Reading an antibody interface on a bacterial STAS/SEC14 domain-containing protein

The target is a STAS/SEC14 domain-containing protein from bacteria, and the binder is an antibody Fv with a heavy and a light chain, each numbered sequentially from its own first residue.

Target sequence: MPITSHIDKAKDLTIFKVTGVLSFDIALPVVKAFYDGDPTMHVLWDLTDTTDVQFTSEEVLSIVRFKPRYEGKRDLGKTAFVAQKDVLFGLSRMFEIQSGIEEAPYPIMVFRSLYEAHQWLDES

Starting antibody, heavy and light chains: VH: EVQLVESGGGLVQPGGSLRLSCAASGFTLSNDLMHWVRQAPGKGLEWVASILARAGGTSYADSVKGRFTISADTSKNTAYLQMNSLRAEDTAVYYCAREAIVDSDIPAMVYWGQGTLVTVSS VL: DIQMTQSPSSLSASVGDRVTITCRASQSIYLRLAWYQQKPGKAPKLLIYSASTLQSGVPSRFSGSRSGTDFTLTISSLQPEDFATYYCQQASIYRNTFGQGTKVEIK

The predicted pose of the binder on its target:
């Protein structure tokens, strides 16, 4: 399974670890299941073992615009992306920026290391 | 070498229109945030508008919403600022600036043009 | 919108002085802050991004720091070429804001 999840209840955090290729068809069911269930306040997308991210511009926009359907579920919860490879980092940054333009209700940030991401997620 | 060259500034009457251009070289516009920042005579910097060039996402300062339109033509490697319903308070030097996204992890305006002067006066 | 309150508006200092300029965000921006230098008649130049990371080619006498929503630009030993106006900026496409600027004059 290319996406595995781990819940850290003490931090109210779900970690999605992606191995191999991340695409719209793989990501969307995971995002839907997260929000249809009992979502945690915070989310971390760990792309450190991800080999590629395959989204069209339209698919990126679809994911960005998906968030309003679940407004209020996470009460301004943080979403972090961790990508070490330049291409994955850049694509994650484009998602962050598009989410800001679409006035996403959740703070989103992109990091190169898990350490940096956890520092931000732990900051009150 | 990354270069940004603004053009299209000049003298215009209140209520008039101008179109500024920012010609880019040394990079592909489609992978960048392009910004317009203005500076009134003797005043500080004021962010005006931004565009994510290929995707077309835009954002505007409240002071210009509904009057100004930022756009990009990736085939010409050029960003534009269409300024309508100009007011005296729009008088400023207008800079374009580049923030790289895919090719860089610097979340800031690294490259700037030298600016173009817009004077709104009767 | 996020307000960036910068102080002082101006200062005079001698070559070799330690200069400190502060910027306060009206709400949390984490590390999304940049510092720029602008000399008369010139475009701004990036000094520091992500609150404390020095841009390539910028002298090591420049440094940035953060405490919560308070950000500081420090020049450890002021040089004659540091005569300029300095701006902080909240670095976000959808809510970009500059501080009012600090003019540094060298005696």
């Amino acid at each position: 399974m290319p996406i595995t999840s781990h819940i850290d209840k003490a931090k109210d955090l779900t970690i999605f670890k992606v191995t191999g290729v991340l695409s719209f068809d793989i990501a969307l069911p995971v995002v839907k299941a997260f929000y249809d269930g009992d979502p945690t306040m915070h989310v971390l997308w760990d792309l450190t073992d991800t080999t590629d991210v395959q989204f069209t511009s339209e698919e990126v926009l679809s994911i960005v615009r998906f968030k309003p359907r679940y407004e209020g579920k996470r009460d301004l919860g943080k979403t972090a992306f961790v990508a070490q490879k330049d291409v994955l980092f850049g694509l994650s940054r484009m998602f962050e920026i598009q989410s800001g333009i679409e006035e996403a209700p959740y703070p989103i940030m992109v990091f190169r290391s898990l350490y940096e991401a956890h520092q931000w997620l732990d900051e009150s | 070498e990354v270069q940004l060259v603004e053009s299209g500034g000049g003298l215009v009457q209140p209520g008039g229109s101008l179109r500024l251009s920012c010609a880019a070289s040394g990079f592909t516009l489609s992978n960048d945030l392009m910004h317009w920042v203005r500076q009134a005579p003797g005043k500080g910097l004021e962010w005006v508008a931004s565009i994510l060039a290929r995707a077309g996402g835009t954002s505007y300062a409240d002071s210009v919403k509904g009057r100004f339109t930022i756009s990009a033509d990736t085939s010409k490697n050029t960003a534009y600022l269409q300024m309508n319903s100009l007011r005296a308070e729009d008088t400023a030097v207008y800079y374009c600036a580049r923030e790289a996204i895919v090719d860089s992890d610097i979340p800031a305006m690294v490259y700037w043009g030298q600016g173009t002067l817009v004077t709104v006066s009767s | 919108d996020i307000q960036m309150t910068q102080s002082p508006s101006s200062l005079s200092a001698s070559v070799g002085d330690r200069v400190t300029i502060t910027c306060r965000a009206s709400q949390s921006i984490y590390l999304r802050l940049a510092w720029y230098q602008q000399k008369p008649g010139k475009a701004p130049k990036l000094l520091i991004y992500s609150a404390s990371t020095l841009q390539s080619g910028v002298p090591s006498r420049f440094s940035g720091s953060r405490s919560g929503t308070d950000f500081t630009l420090t020049i450890s030993s002021l040089q004659p070429e540091d005569f300029a106006t300095y701006y902080c900026q909240q670095a976000s496409i959808y809510r970009n804001t500059f501080g009012q600027g600090t003019k540094v004059e060298i005696k």

All structures here are computed, and each change in binding reflects how a structure prediction model rates that variant's interface; nothing is measured.

1. What happens when the light chain loses a positive charge in CDR-L1, through the mutation R32V? In the parent sequence, here the starting antibody, light Arg32 forms a salt bridge with target Glu96 and also rests against target Met109. Valine is shorter, uncharged and greasy.

Result: R32V is expected to reduce affinity severely, so the parent sequence stays as it is. The model no longer settles on a reliable placement for the antibody, which leaves no new contacts to interpret. A likely reason is that valine cannot replace the charge that pairs with Glu96, even though it could still suit a neighbor like Met109.

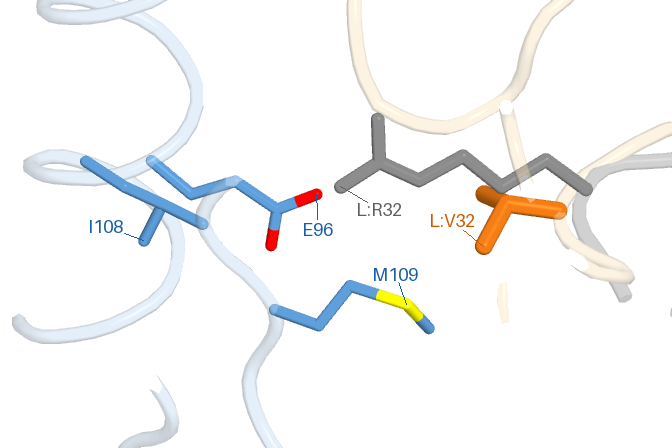
Light R32V, with target residues Glu96, Ile108 and Met109; the old side chain is gray, the new one orange and the target's residues blue. In every panel, a dashed line is a polar contact in that particular model; only those that persist from model to model count as bonds in the text.

2. Can a bare position in CDR-H2 be put to work by the heavy mutation G57Q? Heavy Gly57 has no side chain and makes only slight contact with target Gln98 and Ile101. Glutamine brings a long, polar side chain to the same spot.

Result: G57Q is expected to leave affinity about where it was, and the parent sequence is kept. The modelled contacts do grow: Gln57 lies against target Leu61, Gln98 and Ile101, and its side chain hydrogen-bonds to Gln98, including that residue's backbone. Heavy Arg54 also comes to rest on target Met94. The contacts alone do not explain why these additions bring no predicted gain.

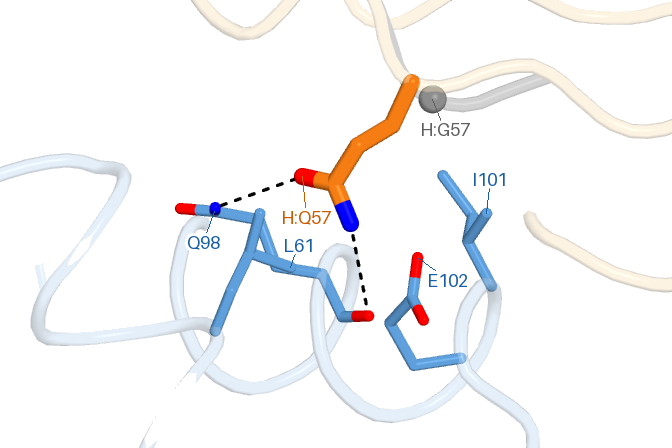
Heavy G57Q, with target residues Leu61, Gln98, Ile101 and Glu102.

3. Does CDR-L3 need an aromatic ring at light position 94, or will the mutation Y94L do as well? Light Tyr94 sits against target Gly100. Leucine keeps a hydrophobic side chain but gives up both the ring and the hydroxyl group.

Result: little changes, with Y94L expected to hold affinity roughly level, and the parent sequence remains in place. Leu94 still sits against Gly100. Since the contact survives the swap, the ring itself probably contributes little here.

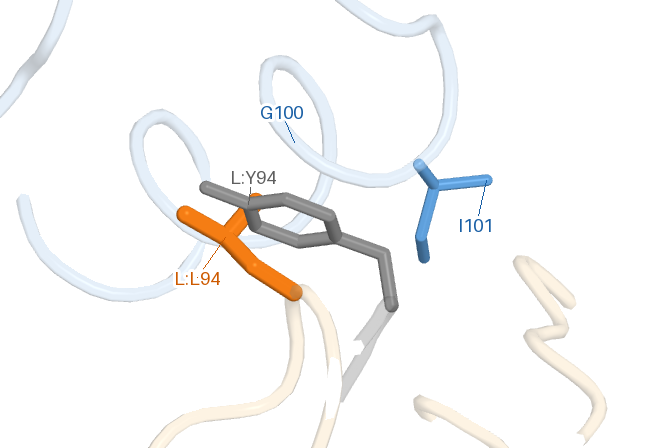
Light Y94L, with target residues Gly100 and Ile101.

4. How much does the shape of a hydrophobic side chain matter in CDR-H3, when the heavy mutation I101M is made? Heavy Ile101 nestles against target Arg93, Met94 and Ile97. Methionine is also hydrophobic, but it is unbranched and more flexible.

Result: I101M is expected to reduce affinity by a large margin, and the parent sequence is unchanged. The model gives no dependable placement for this variant, so the fate of the individual contacts cannot be read. The loss suggests that hydrophobicity alone is not enough at this position and that the compact, branched shape of isoleucine matters.

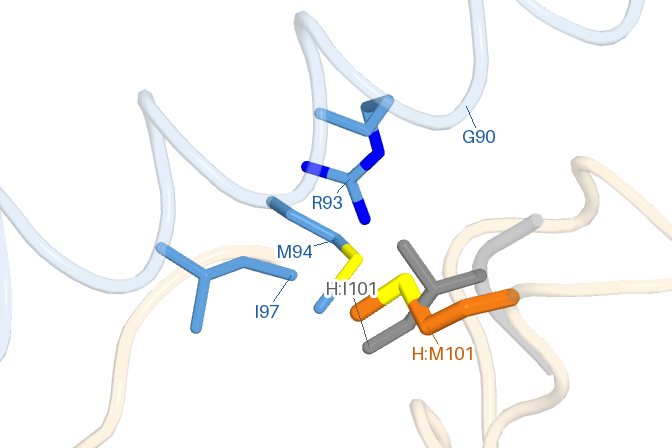
Heavy I101M, laid onto the earlier design's pose, with target residues Gly90, Arg93, Met94 and Ile97.

5. What follows from lengthening an acidic side chain in CDR-H3 while adding a greasy one in CDR-L1, as in heavy D105E/light S28L? Heavy Asp105 forms a salt bridge with target Arg112 and touches target Phe89. Light Ser28 has no steady contact with the target. Glutamate keeps the negative charge on a longer side chain, and leucine replaces a small polar residue with a larger hydrophobic one.

Result: the pair is expected to reduce affinity drastically, and neither mutation is carried forward. Once again the model finds no placement it can stand behind. Because the two changes come together, the loss cannot be assigned to either one, and the contacts do not settle the matter.

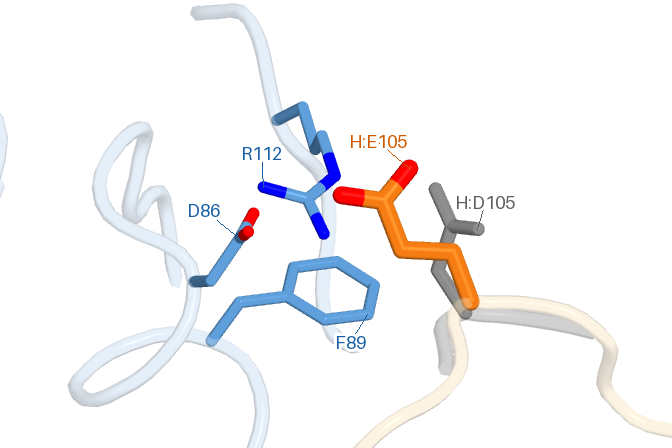
Heavy D105E, laid onto the earlier design's pose, with target residues Asp86, Phe89 and Arg112.

6. What do two larger aromatic residues do, one on each chain, in heavy P107Y/light Y30W? Heavy Pro107, in CDR-H3, only grazes target Arg93. Light Tyr30, in CDR-L1, already lies against target Met109, Trp120 and Glu123.

Result: together these mutations are expected to enhance affinity, and both enter the parent sequence. Tyr107 now rests on Arg93 and hydrogen-bonds to target Glu96, while Trp30 keeps the earlier contacts and adds target Gln119. The backbones of heavy Ala100 and Ser104 also gain hydrogen bonds to Arg93. Greater aromatic surface plausibly helps, but this trial does not show how the benefit divides between the two.

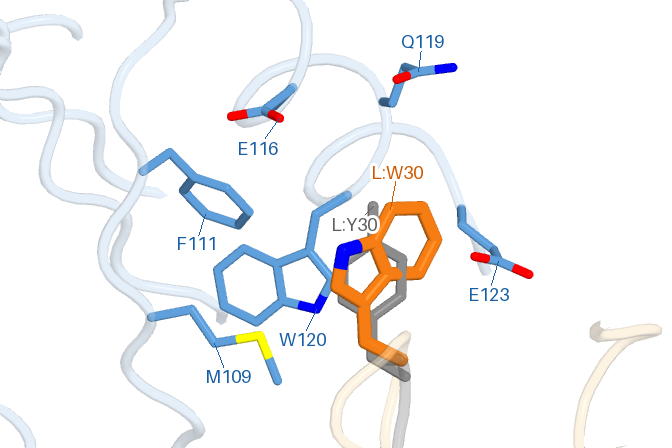
Light Y30W, with target residues Met109, Phe111, Glu116, Gln119, Trp120 and Glu123.

7. Is the acidic side chain at heavy position 105 needed at all, or can the mutation D105G remove it? In the parent sequence, Asp105 of CDR-H3 makes a salt bridge with target Arg112. Glycine takes away the whole side chain, charge included.

Result: D105G is expected to reduce affinity, plainly though not catastrophically, and Asp105 stays. Gly105 has only faint contact with Phe89 and Arg112. The backbone hydrogen bonds from heavy Ala100 and Ser104 to target Arg93 disappear as well, and light Arg32 ends up near Arg93, a residue of the same charge. Losing the negative partner for Arg112 is a likely part of the cause.

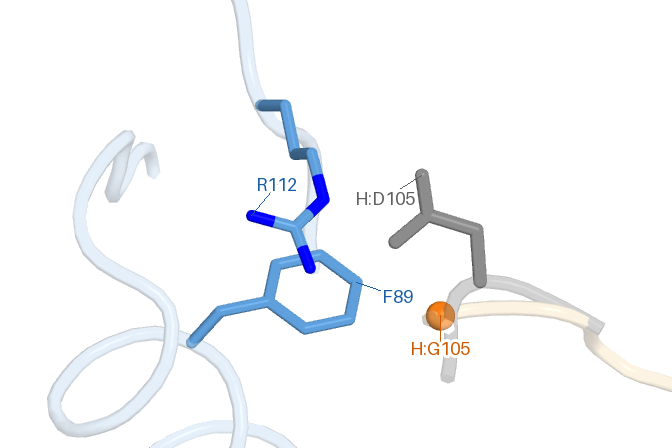
Heavy D105G, with target residues Phe89 and Arg112.

8. Does a neighboring acidic residue in the same loop behave alike when the heavy mutation D103G removes it? Asp103, also in CDR-H3, lies close to target Asp86, which carries the same negative charge.

Result: D103G is expected to enhance affinity, and Gly103 joins the parent sequence. The new residue makes only slight contact with Asp86, so the gain does not come with a new side-chain interaction. Relief from the repulsion between two negative charges is the probable explanation.

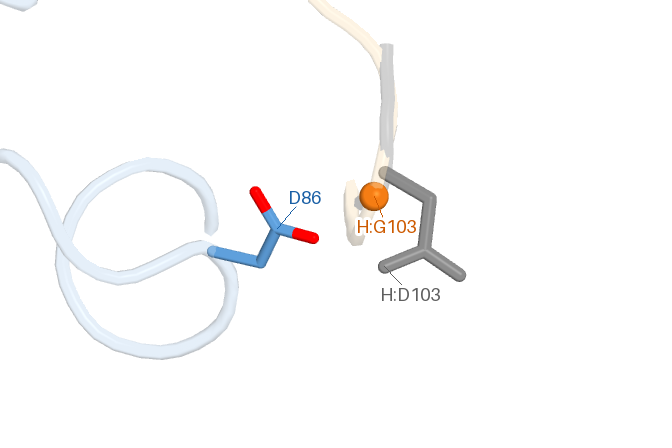
Heavy D103G, with target residue Asp86.

9. What if light position 94 is cut down further, with the mutation Y94S? In the current parent sequence, Tyr94 of CDR-L3 leans on target Ile97. Serine is small and polar, and offers far less surface.

Result: Y94S is expected to leave affinity about the same, and the parent sequence keeps its tyrosine. Ser94 touches Ile97, Gly100 and Ile101 only lightly. As with leucine earlier, the model seems tolerant here, which suggests that the side chain at this position carries little of the predicted binding.

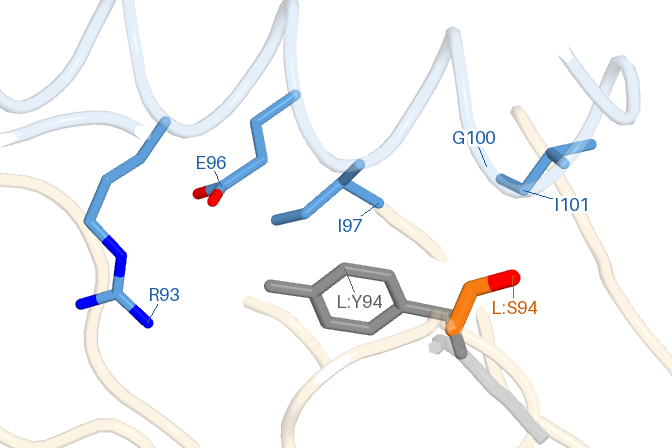
Light Y94S, with target residues Arg93, Glu96, Ile97, Gly100 and Ile101.

10. Can CDR-H3 accept a bulky aromatic residue at heavy position 104, through the mutation S104Y? Ser104 contributes through its backbone, which hydrogen-bonds to target Arg93. Tyrosine has a backbone too, but a much larger side chain.

Result: S104Y is expected to reduce affinity, so serine is retained. Tyr104 merely brushes target Phe89, and the backbone hydrogen bonds to Arg93 from both position 104 and heavy Ala100 are gone. The extra bulk probably disturbs the loop without earning a useful contact in return.

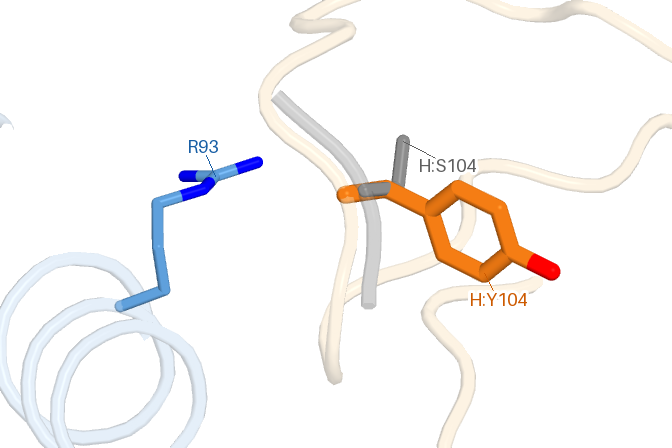
Heavy S104Y, with target residue Arg93.

11. Would a positive charge serve at heavy position 107, as in the mutation Y107K? Tyr107 in CDR-H3 lies against target Arg93 and Glu96 and hydrogen-bonds to Glu96. Lysine could in principle attract Glu96, but Arg93 is close by and is itself positive.

Result: Y107K is expected to reduce affinity sharply, and the tyrosine remains. The antibody's modelled placement shifts. Lys107 now lies on target Phe89, and its side chain hydrogen-bonds to the backbone of Val110. Some new contacts form elsewhere, yet heavy Ile101 no longer rests on Arg93 or Ile97, and the Ala100 backbone bond to Arg93 is lost. Repulsion between lysine and Arg93 may contribute.

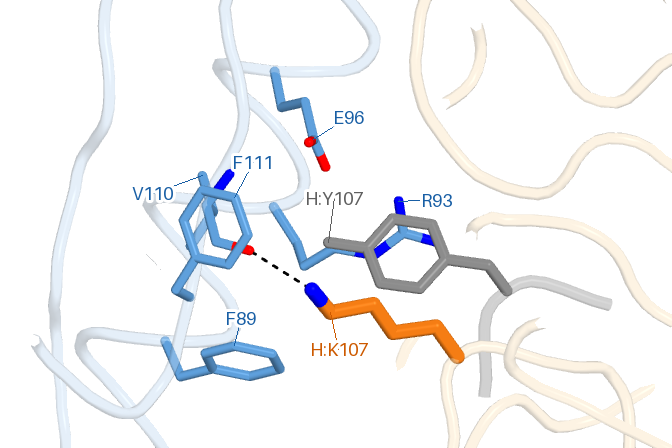
Heavy Y107K, with target residues Phe89, Arg93, Glu96, Val110 and Phe111.

12. What does neutralizing one CDR-H3 residue while slightly enlarging another do, in heavy E99Q/G103S? Glu99 forms a salt bridge with target Arg93. Gly103 makes only slight contact with target Asp86. Glutamine is close to glutamate in size but has no charge, and serine adds a small polar side chain.

Result: the combination is expected to reduce affinity, and neither mutation is kept. Gln99 has little more than a glancing contact with Arg93, and Ser103 has no steady contact with the target. Heavy Tyr107 now hydrogen-bonds to Arg93 instead of Glu96. The lost charge pairing is a reasonable suspect, although the paired design leaves the share of each mutation open.

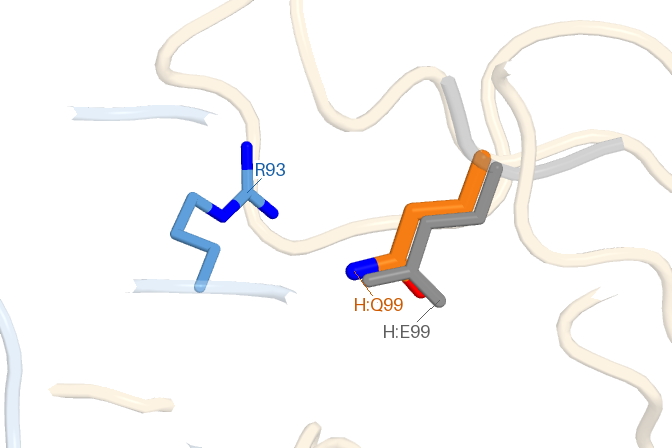
Heavy E99Q, with target residue Arg93.

13. How does the hydrophobic patch respond when two of its heavy-chain residues change at once, in L33I/I101Y? Leu33 in CDR-H1 packs against target Ile97. Ile101 in CDR-H3 touches target Gly90, Arg93 and Ile97.

Result: this pair is expected to reduce affinity heavily, and the parent sequence stands. Ile33 still meets Ile97, and Tyr101 reaches Arg93, Met94 and Ile97, so side-chain contact is largely preserved. What vanishes is the pair of backbone hydrogen bonds from heavy Ala100 and Ser104 to Arg93. Tyrosine's greater size may unsettle the loop, but the two mutations are not separated.

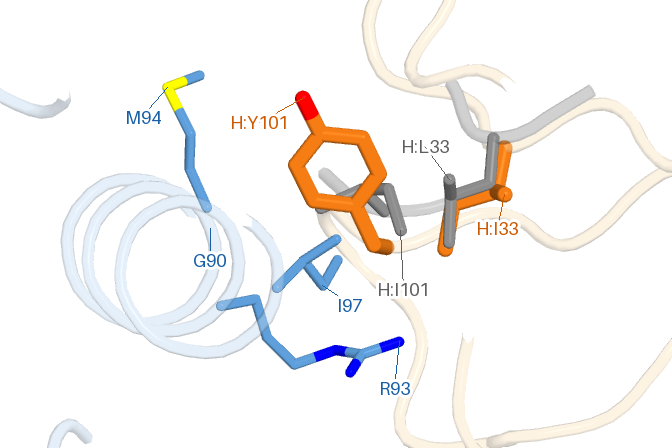
Heavy L33I and I101Y, with target residues Gly90, Arg93, Met94 and Ile97.

14. What does a larger hydrophobic side chain do in CDR-H2, with the heavy mutation A55L? Ala55 has only slight contact with target Gln98. Leucine extends further and is more hydrophobic.

Result: A55L is expected to enhance affinity, and it is carried into the parent sequence. Leu55 lies against target Ser57, Val60, Met94 and Gln98, and the backbone of heavy Gly57 gains a hydrogen bond to Gln98. The added hydrophobic surface, meeting Val60 and Met94, likely accounts for much of the gain.

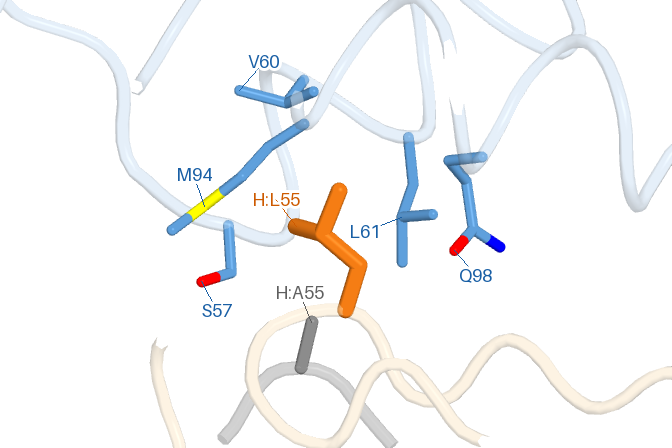
Heavy A55L, with target residues Ser57, Val60, Leu61, Met94 and Gln98.

The overall best design carries heavy A55L, D103G and P107Y with light Y30W, and its predicted affinity is far better than that of the starting antibody.

Final antibody, heavy and light chains: VH: EVQLVESGGGLVQPGGSLRLSCAASGFTLSNDLMHWVRQAPGKGLEWVASILARLGGTSYADSVKGRFTISADTSKNTAYLQMNSLRAEDTAVYYCAREAIVGSDIYAMVYWGQGTLVTVSS VL: DIQMTQSPSSLSASVGDRVTITCRASQSIWLRLAWYQQKPGKAPKLLIYSASTLQSGVPSRFSGSRSGTDFTLTISSLQPEDFATYYCQQASIYRNTFGQGTKVEIK

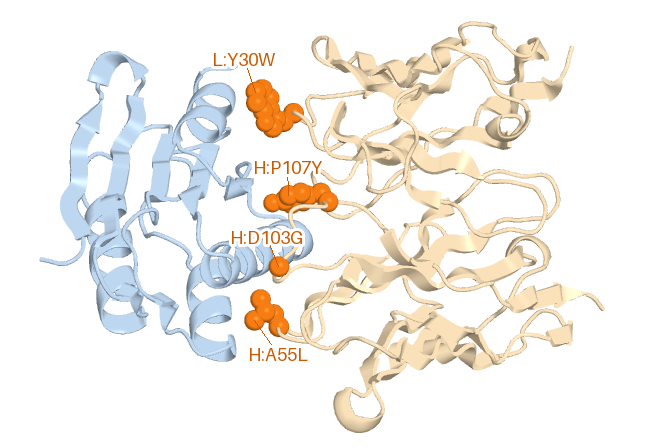
The whole final complex, with the target in pale blue, the binder in pale orange and the side chains that differ from the start as orange spheres.

What does this target want from a binder? The predictions favor charges matched to its own. Light Arg32 faces target Glu96, and losing it is costly. Heavy Asp105 faces target Arg112, and removing its side chain hurts; glutamate there fails only in company with another mutation, so its own effect is uncertain. Heavy Glu99 pairs with target Arg93, though its one test is also shared. Near target Asp86, a negative charge is best avoided, and glycine at heavy 103 is favored over aspartate.

Among hydrophobic positions, heavy 101 favors isoleucine: methionine does badly alone, and tyrosine does badly alongside L33I. Heavy 55 favors leucine over alanine. Aromatic residues at heavy 107 and light 30 arrive together in a favorable pair; lysine at 107 is strongly disfavored, while tryptophan at light 30 is never tested alone. At heavy 104, the predictions favor small serine over bulky tyrosine.

Other positions are forgiving. Light 94 accepts tyrosine, leucine or serine with little predicted change, and glutamine at heavy 57 adds contacts without a predicted benefit. More contacts, then, do not guarantee a better design: the predictions favor matched charge, well-fitted hydrophobic surface and an undisturbed CDR-H3 loop.